Mutating a minibinder against a CENP-V/GFA domain protein

The target was a CENP-V/GFA domain-containing protein from Gammaproteobacteria.

Target sequence: MKHTLETYKGSCLCKEISFEVHGFEQHIAHCHCSMCRKFHGSAYGTLAKVHELTWLSGKELLKEYVAPNGTTRTFCSHCGSSIGFRSKGCSLSEIELALALFDEDIPVQIDAHIFTDYKSNWDEITSALPQYQEGRKLPD

Starting binder: GREDLTLEEDMALTRREYDAILRELRAQLARPGLSERERRDLEEMIKQAEYNSPGALEVNEERAARRAARQ

Here is the predicted structure of the unmutated complex.
């Protein structure tokens, strides 16, 4: 996917951590797994792989939680904002960022709900997007 | 460091790490006396690890390609 010349900026709740990216990978989903729900304090989490991430300030405030299944979730040590997610074997530069952090409109489209087997009972999915009980299947 | 590995070595390390994680979680799932909540939490963690493994290997390939391009 080609990078654009535009940048998109985001920050945590307290604004001490800030960053910019040059683009987003496709195939962004609302993830209803219990870990995303607990980490984001929400019915689901929505994160995207990004292009050319640059930390503009506050990188030293990032703190990590490593789960027993090898996933790392990153948050602001001051305000608690959920920043991102990375799989075992991925570096911080390959972090998926929470879309909620962006301080401007971003050119993304959500294309699925995943891990809906673990969805909270108090939330209802009303969209027509594809739903996957677990992870999505990638097209050939 | 991990940056010094070849693509093959990096992918093999990632694969071994996931194999070890899954082996441990499956062993925990097989123990007697688990509550239903414990069982469901372990199953979820296993499914997440299985889901994440292909994406992590893809990142390794991209990383290695970027290193090769710098040479």
């Amino acid at each position: 996917m080609k990078h654009t010349l535009e940048t998109y900026k985001g920050s945590c709740l307290c604004k001490e951590i800030s960053f910019e990216v040059h683009g987003f990978e496709q195939h962004i989903a609302h993830c209803h797994c219990s870990m995303c729900r607990k980490f984001h304090g929400s019915a689901y989490g929505t994160l995207a792989k990004v292009h050319e991430l640059t930390w503009l300030s506050g990188k030293e405030l990032l703190k990590e939680y490593v789960a027993p299944n090898g996933t790392t979730r990153t948050f602001c040590s001051h305000c608690g904002s959920s920043i991102g997610f990375r799989s075992k074997g991925c570096s911080l530069s390959e972090i998926e960022l929470a879309l909620a952090l962006f301080d401007e409109d971003i050119p993304v489209q959500i294309d699925a709900h995943i891990f809906t087997d673990y969805k909270s009972n108090w939330d209802e999915i009303t969209s027509a997007l594809p739903q996957y009980q677990e992870g999505r299947k990638l097209p050939d | 460091g991990r940056e010094d590995l070849t693509l093959e070595e990096d992918m093999a390390l990632t694969r071994r790490e996931y194999d070890a994680i899954l082996r441990e979680l499956r062993a925990q799932l097989a123990r007697p006396g688990l509550s239903e909540r414990e069982r469901r939490d372990l199953e979820e963690m296993i499914k997440q690890a299985e889901y994440n493994s292909p994406g992590a290997l893809e990142v390794n390939e991209e990383r290695a390609a970027r290193r090769a391009a710098r040479q």

Every structure and outcome here was computed, and none was measured in an experiment.

The first variant, I21L with R40Y, was predicted to bind far more weakly than the starting design. In the binder's first helix, I21 had rested against target N69 and K88, while R40 in the second helix had hydrogen-bonded to the target's D117 backbone and touched Y118. The variant could not be placed reliably on the target, so the cause was unclear.

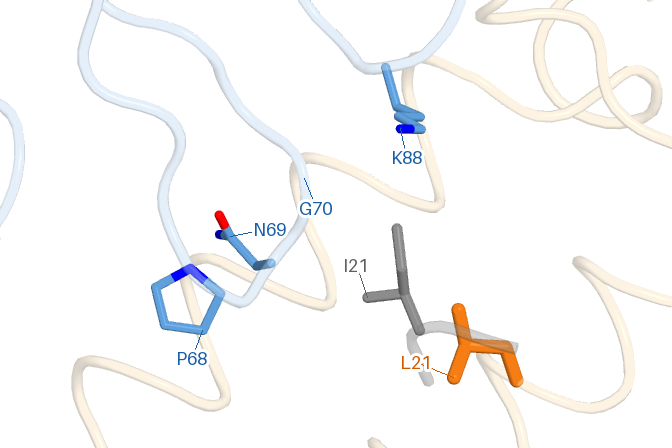
I21L overlaid on the earlier pose near target N69 and K88, with the old side chain gray, the new one orange and target residues blue. Dashes in these pictures mark polar contacts in a single prediction; a bond that most other predictions lack is treated as absent in the text.

E44R with Q48H also scored far below the starting design. In the second helix, E44 had hydrogen-bonded to the side chain and backbone of target S34, and Q48 had lain against target M35 and F115. Arginine reverses the charge and cannot accept hydrogen bonds as glutamate does, which may have mattered, but no dependable complex emerged to show it.

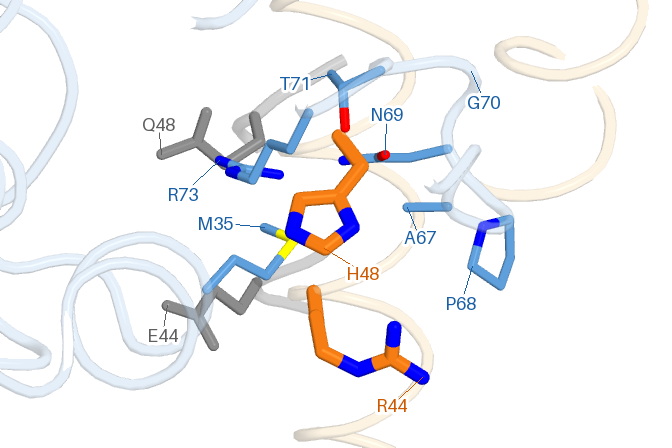
Q48H and E44R overlaid on the earlier pose near target M35, P68 and N69.

M11K with N52S was predicted to boost binding and became the best design so far. Position 11, in the first helix, had no lasting target contact with either side chain. In the second helix, N52 had grazed target T71, F85 and S87, whereas the smaller serine grazed only S87. These contacts did not explain the gain.

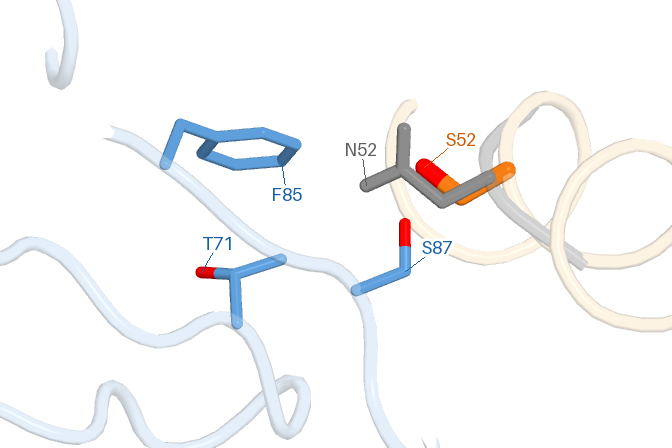
N52S beside target T71, F85 and S87.

With A49L added, predicted binding was much weaker. Both alanine and leucine only brushed target N69, but elsewhere binder Y18 lost its packing against target K88, and binder V59 came away from target C90 and E94. The extra bulk in the second helix may have disturbed how the binder sat.

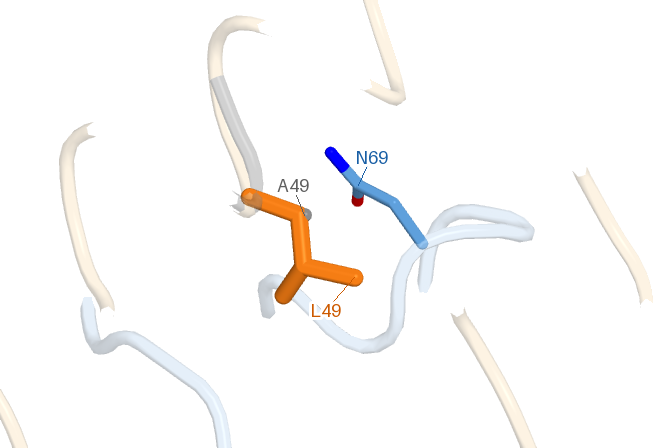
A49L beside target N69.

E43Y with E44F scored below the best design so far. Position 43 made only glancing contact before and after. Phenylalanine at 44 reached target M35 and F115 but gave up the hydrogen bonds to S34, and binder K47 stopped packing against target E134. Binder S52 gained a hydrogen bond to target S87, apparently too little to compensate.

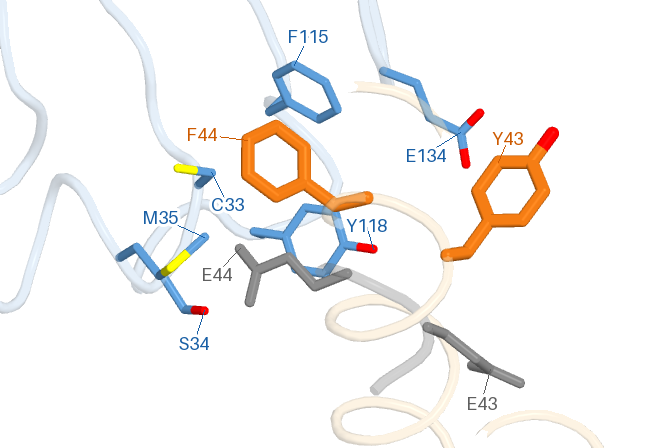
E44F and E43Y near target S34, M35, F115, Y118 and E134.

A56V was predicted to bind more tightly and was carried forward. The alanine, in the second helix, had only skimmed target S87 and K88, while valine settled against target C90. Its added methyl groups probably filled a little space beside the nonpolar cysteine.

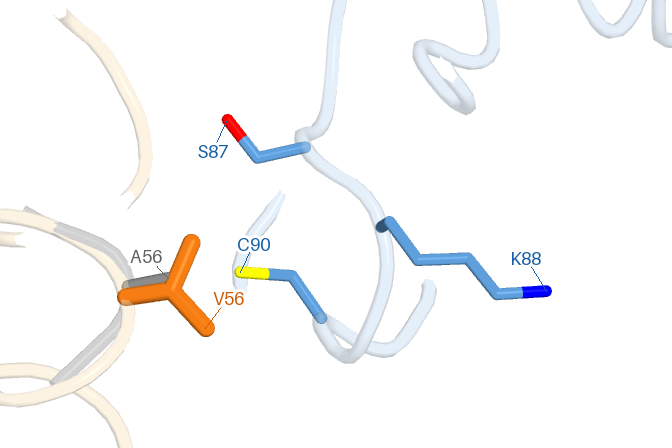
A56V near target S87, K88 and C90.

Pairing E44F with Y51V was predicted to diminish binding sharply. Phenylalanine again traded the hydrogen bonds to target S34 for nonpolar contact. The ring of binder Y51 had covered target F115 and G135, but the shorter valine made no steady contact, and the binder shifted. Both losses plausibly contributed.

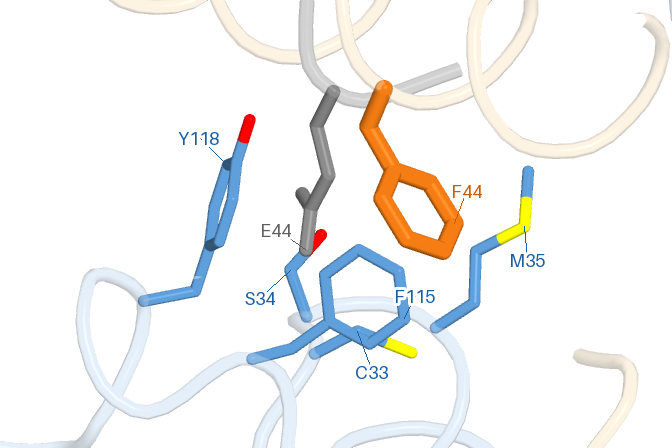
E44F among target C33, S34, M35, F115 and Y118.

R40L with E44Y scored well below the best design so far. Leucine lost arginine's hydrogen bond to target D117 and hardly reached Y118. Tyrosine, like phenylalanine, lay against target C33, M35, F115 and Y118 without bonding to S34. Binder M45 also lost its backbone hydrogen bond to target N69, suggesting that a ring at 44 may crowd its neighbors.

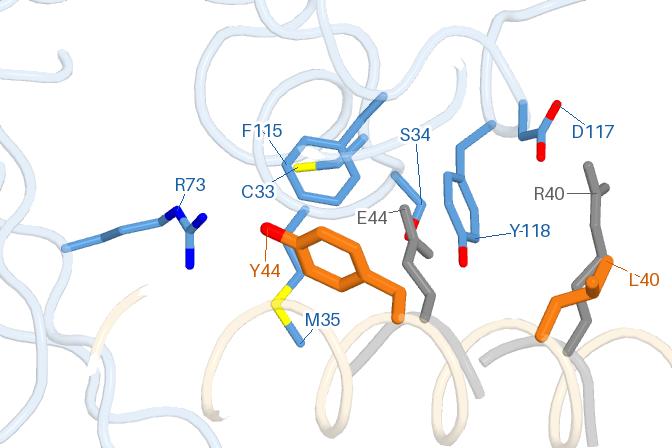
E44Y and R40L near target S34, M35, F115, D117 and Y118.

For L25V with V59P, predicted binding was far weaker. In the first helix, L25 had pressed against target N69, which the shorter valine scarcely reached. Proline at 59 lost valine's contacts with target C90 and E94, and the binder moved, pulling V56 off C90 as well. Proline lacks the backbone NH that a helix relies on, so it may have distorted the second helix.

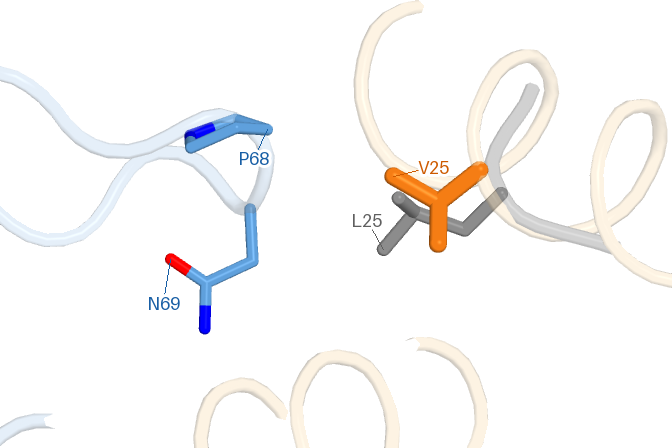
L25V beside target P68 and N69.

E50Q with S53E scored above the best design so far and replaced it. Neither of these second-helix positions touched the target consistently, before or after, so any effect was presumably indirect. Binder Q48 gained contact with target F115, while binder E44 left target M35. Binder R40 let go of target D117 and Y118, suggesting that those contacts were dispensable.

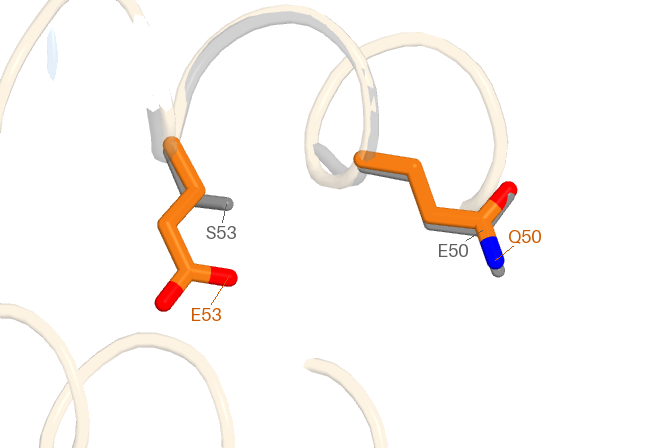
E50Q and S53E, with no target residue close enough to be drawn.

E17L, in the first helix, was predicted to diminish binding. Leucine lay against target K88 just as glutamate had. No salt bridge had been modelled there, but a negative charge near the lysine may still have helped.

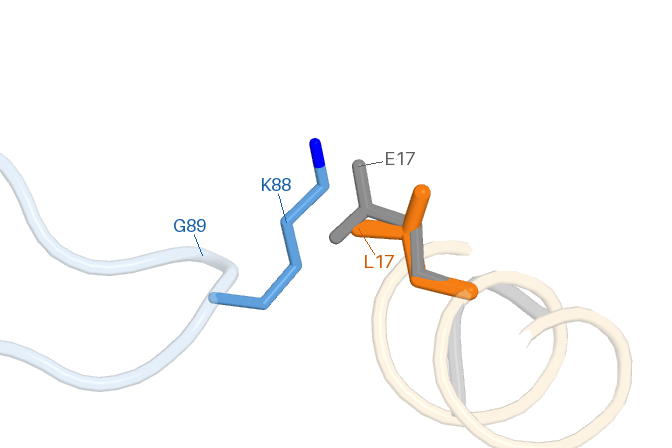
E17L beside target K88 and G89.

The variant with D41N and R63M was predicted to bind more weakly. Position 41 only grazed target S34 either way. Late in the second helix, R63 had formed a salt bridge with target E94 and a hydrogen bond to the G89 backbone, whereas neutral methionine merely leaned on E94. Binder R66 lost its salt bridge to E94 too, making lost charge pairing the likelier explanation.

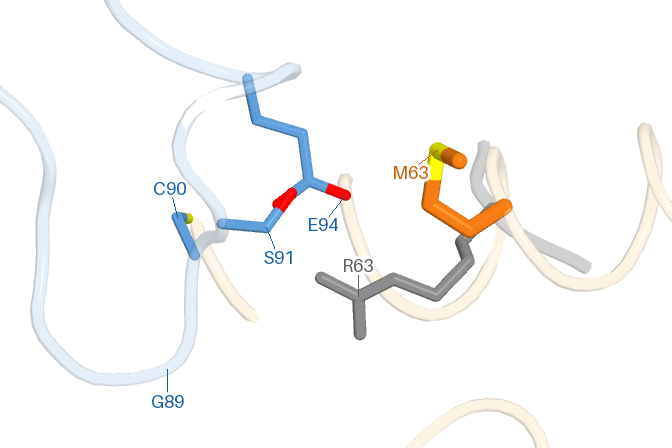
R63M near target G89, C90, S91 and E94.

Y18K with Q48L scored far below the best design so far. Lysine at 18 still touched target K88, but lost tyrosine's hydrogen bond to its backbone and brought like charges together. Leucine at 48 kept glutamine's contacts with target C33, M35 and F115. The binder shifted, with V56 leaving target C90, and either mutation could have been responsible.

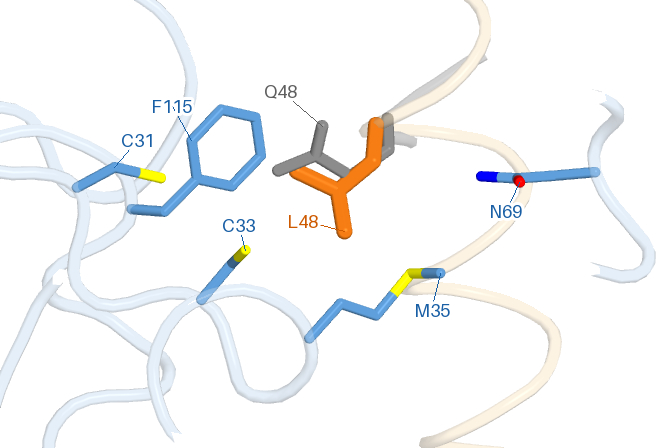
Q48L near target C33, M35 and F115.

With I21R and K47F, predicted binding was much weaker. Arginine put a positive charge where isoleucine had met target N69 and K88, and phenylalanine could not form lysine's salt bridge with target E134. Both seem chemically unfavorable, though the predicted complex was too uncertain to show what happened.

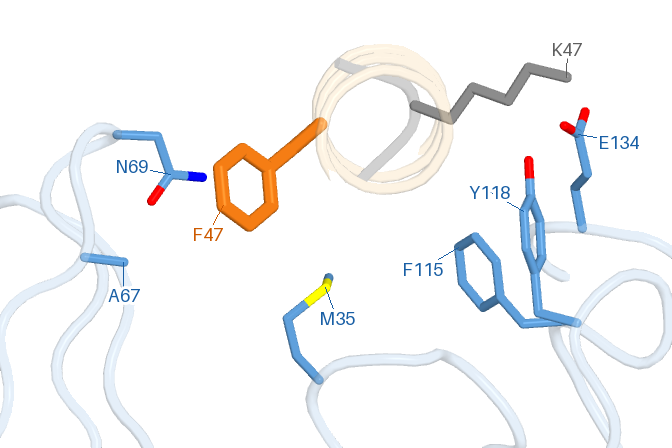
K47F near target F115, Y118 and E134.

E17V scored below the best design so far. Like leucine, valine kept the contact with target K88. Since both nonpolar replacements fared worse on their own, the glutamate's charge or polarity probably mattered beyond simple packing.

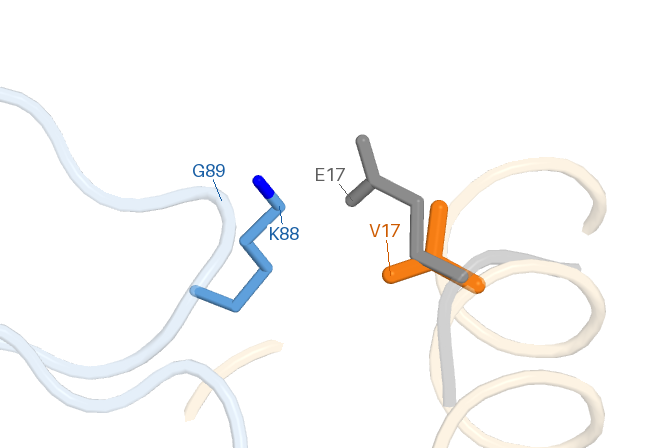
E17V beside target K88 and G89.

L25F with E44N was predicted to bind far more weakly. Phenylalanine kept leucine's contacts with target P68 and N69, and asparagine kept the hydrogen bonds to target S34, though it no longer packed against C33 or S34. Binder M45 lost its hold on target N69, including the backbone hydrogen bond. The bulkier ring or the shorter, neutral asparagine could have caused this, but the S34 bonds alone were evidently not enough.

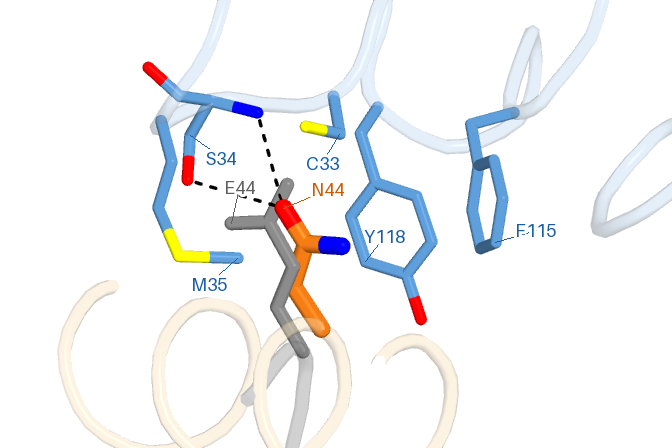
E44N near target C33, S34 and Y118.

The best design overall carried M11K, E50Q, N52S, S53E and A56V. It scored far above the starting design, with a confidently predicted interface.

Final binder: GREDLTLEEDKALTRREYDAILRELRAQLARPGLSERERRDLEEMIKQAQYSEPGVLEVNEERAARRAARQ

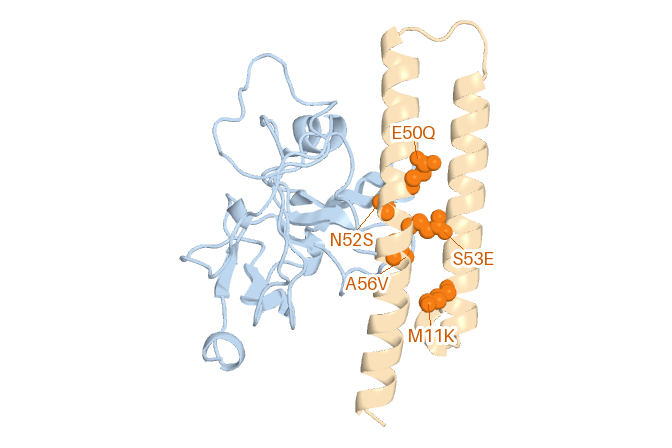
The whole final complex, with the target pale blue, the binder pale orange and side chains that differ from the start as orange spheres.

Against this target, the predictions favor a first helix with glutamate at 17 beside target K88, tyrosine at 18 bonding to that residue's backbone, and the aliphatic I21 and L25 against target N69. In the second helix, they favor glutamate at 44 bonding to target S34, M45 against target M35, P68 and N69, and Q48 and the aromatic Y51 against target F115. Valines at 56 and 59 suit target C90, while positive side chains pair with the target's acids: K47 with E134, and R63 and R66 with E94. Many of these positions were changed only in pairs, and M45 and R66 not at all, so their individual importance remains an inference.

The predictions argue most directly against leucine at 49 and leucine or valine at 17. More tentatively, they disfavor replacing E44, putting proline in the second helix, adding positive charge near target K88 and removing the salt bridges. The predicted gains came from modest changes that left the main contact residues in place.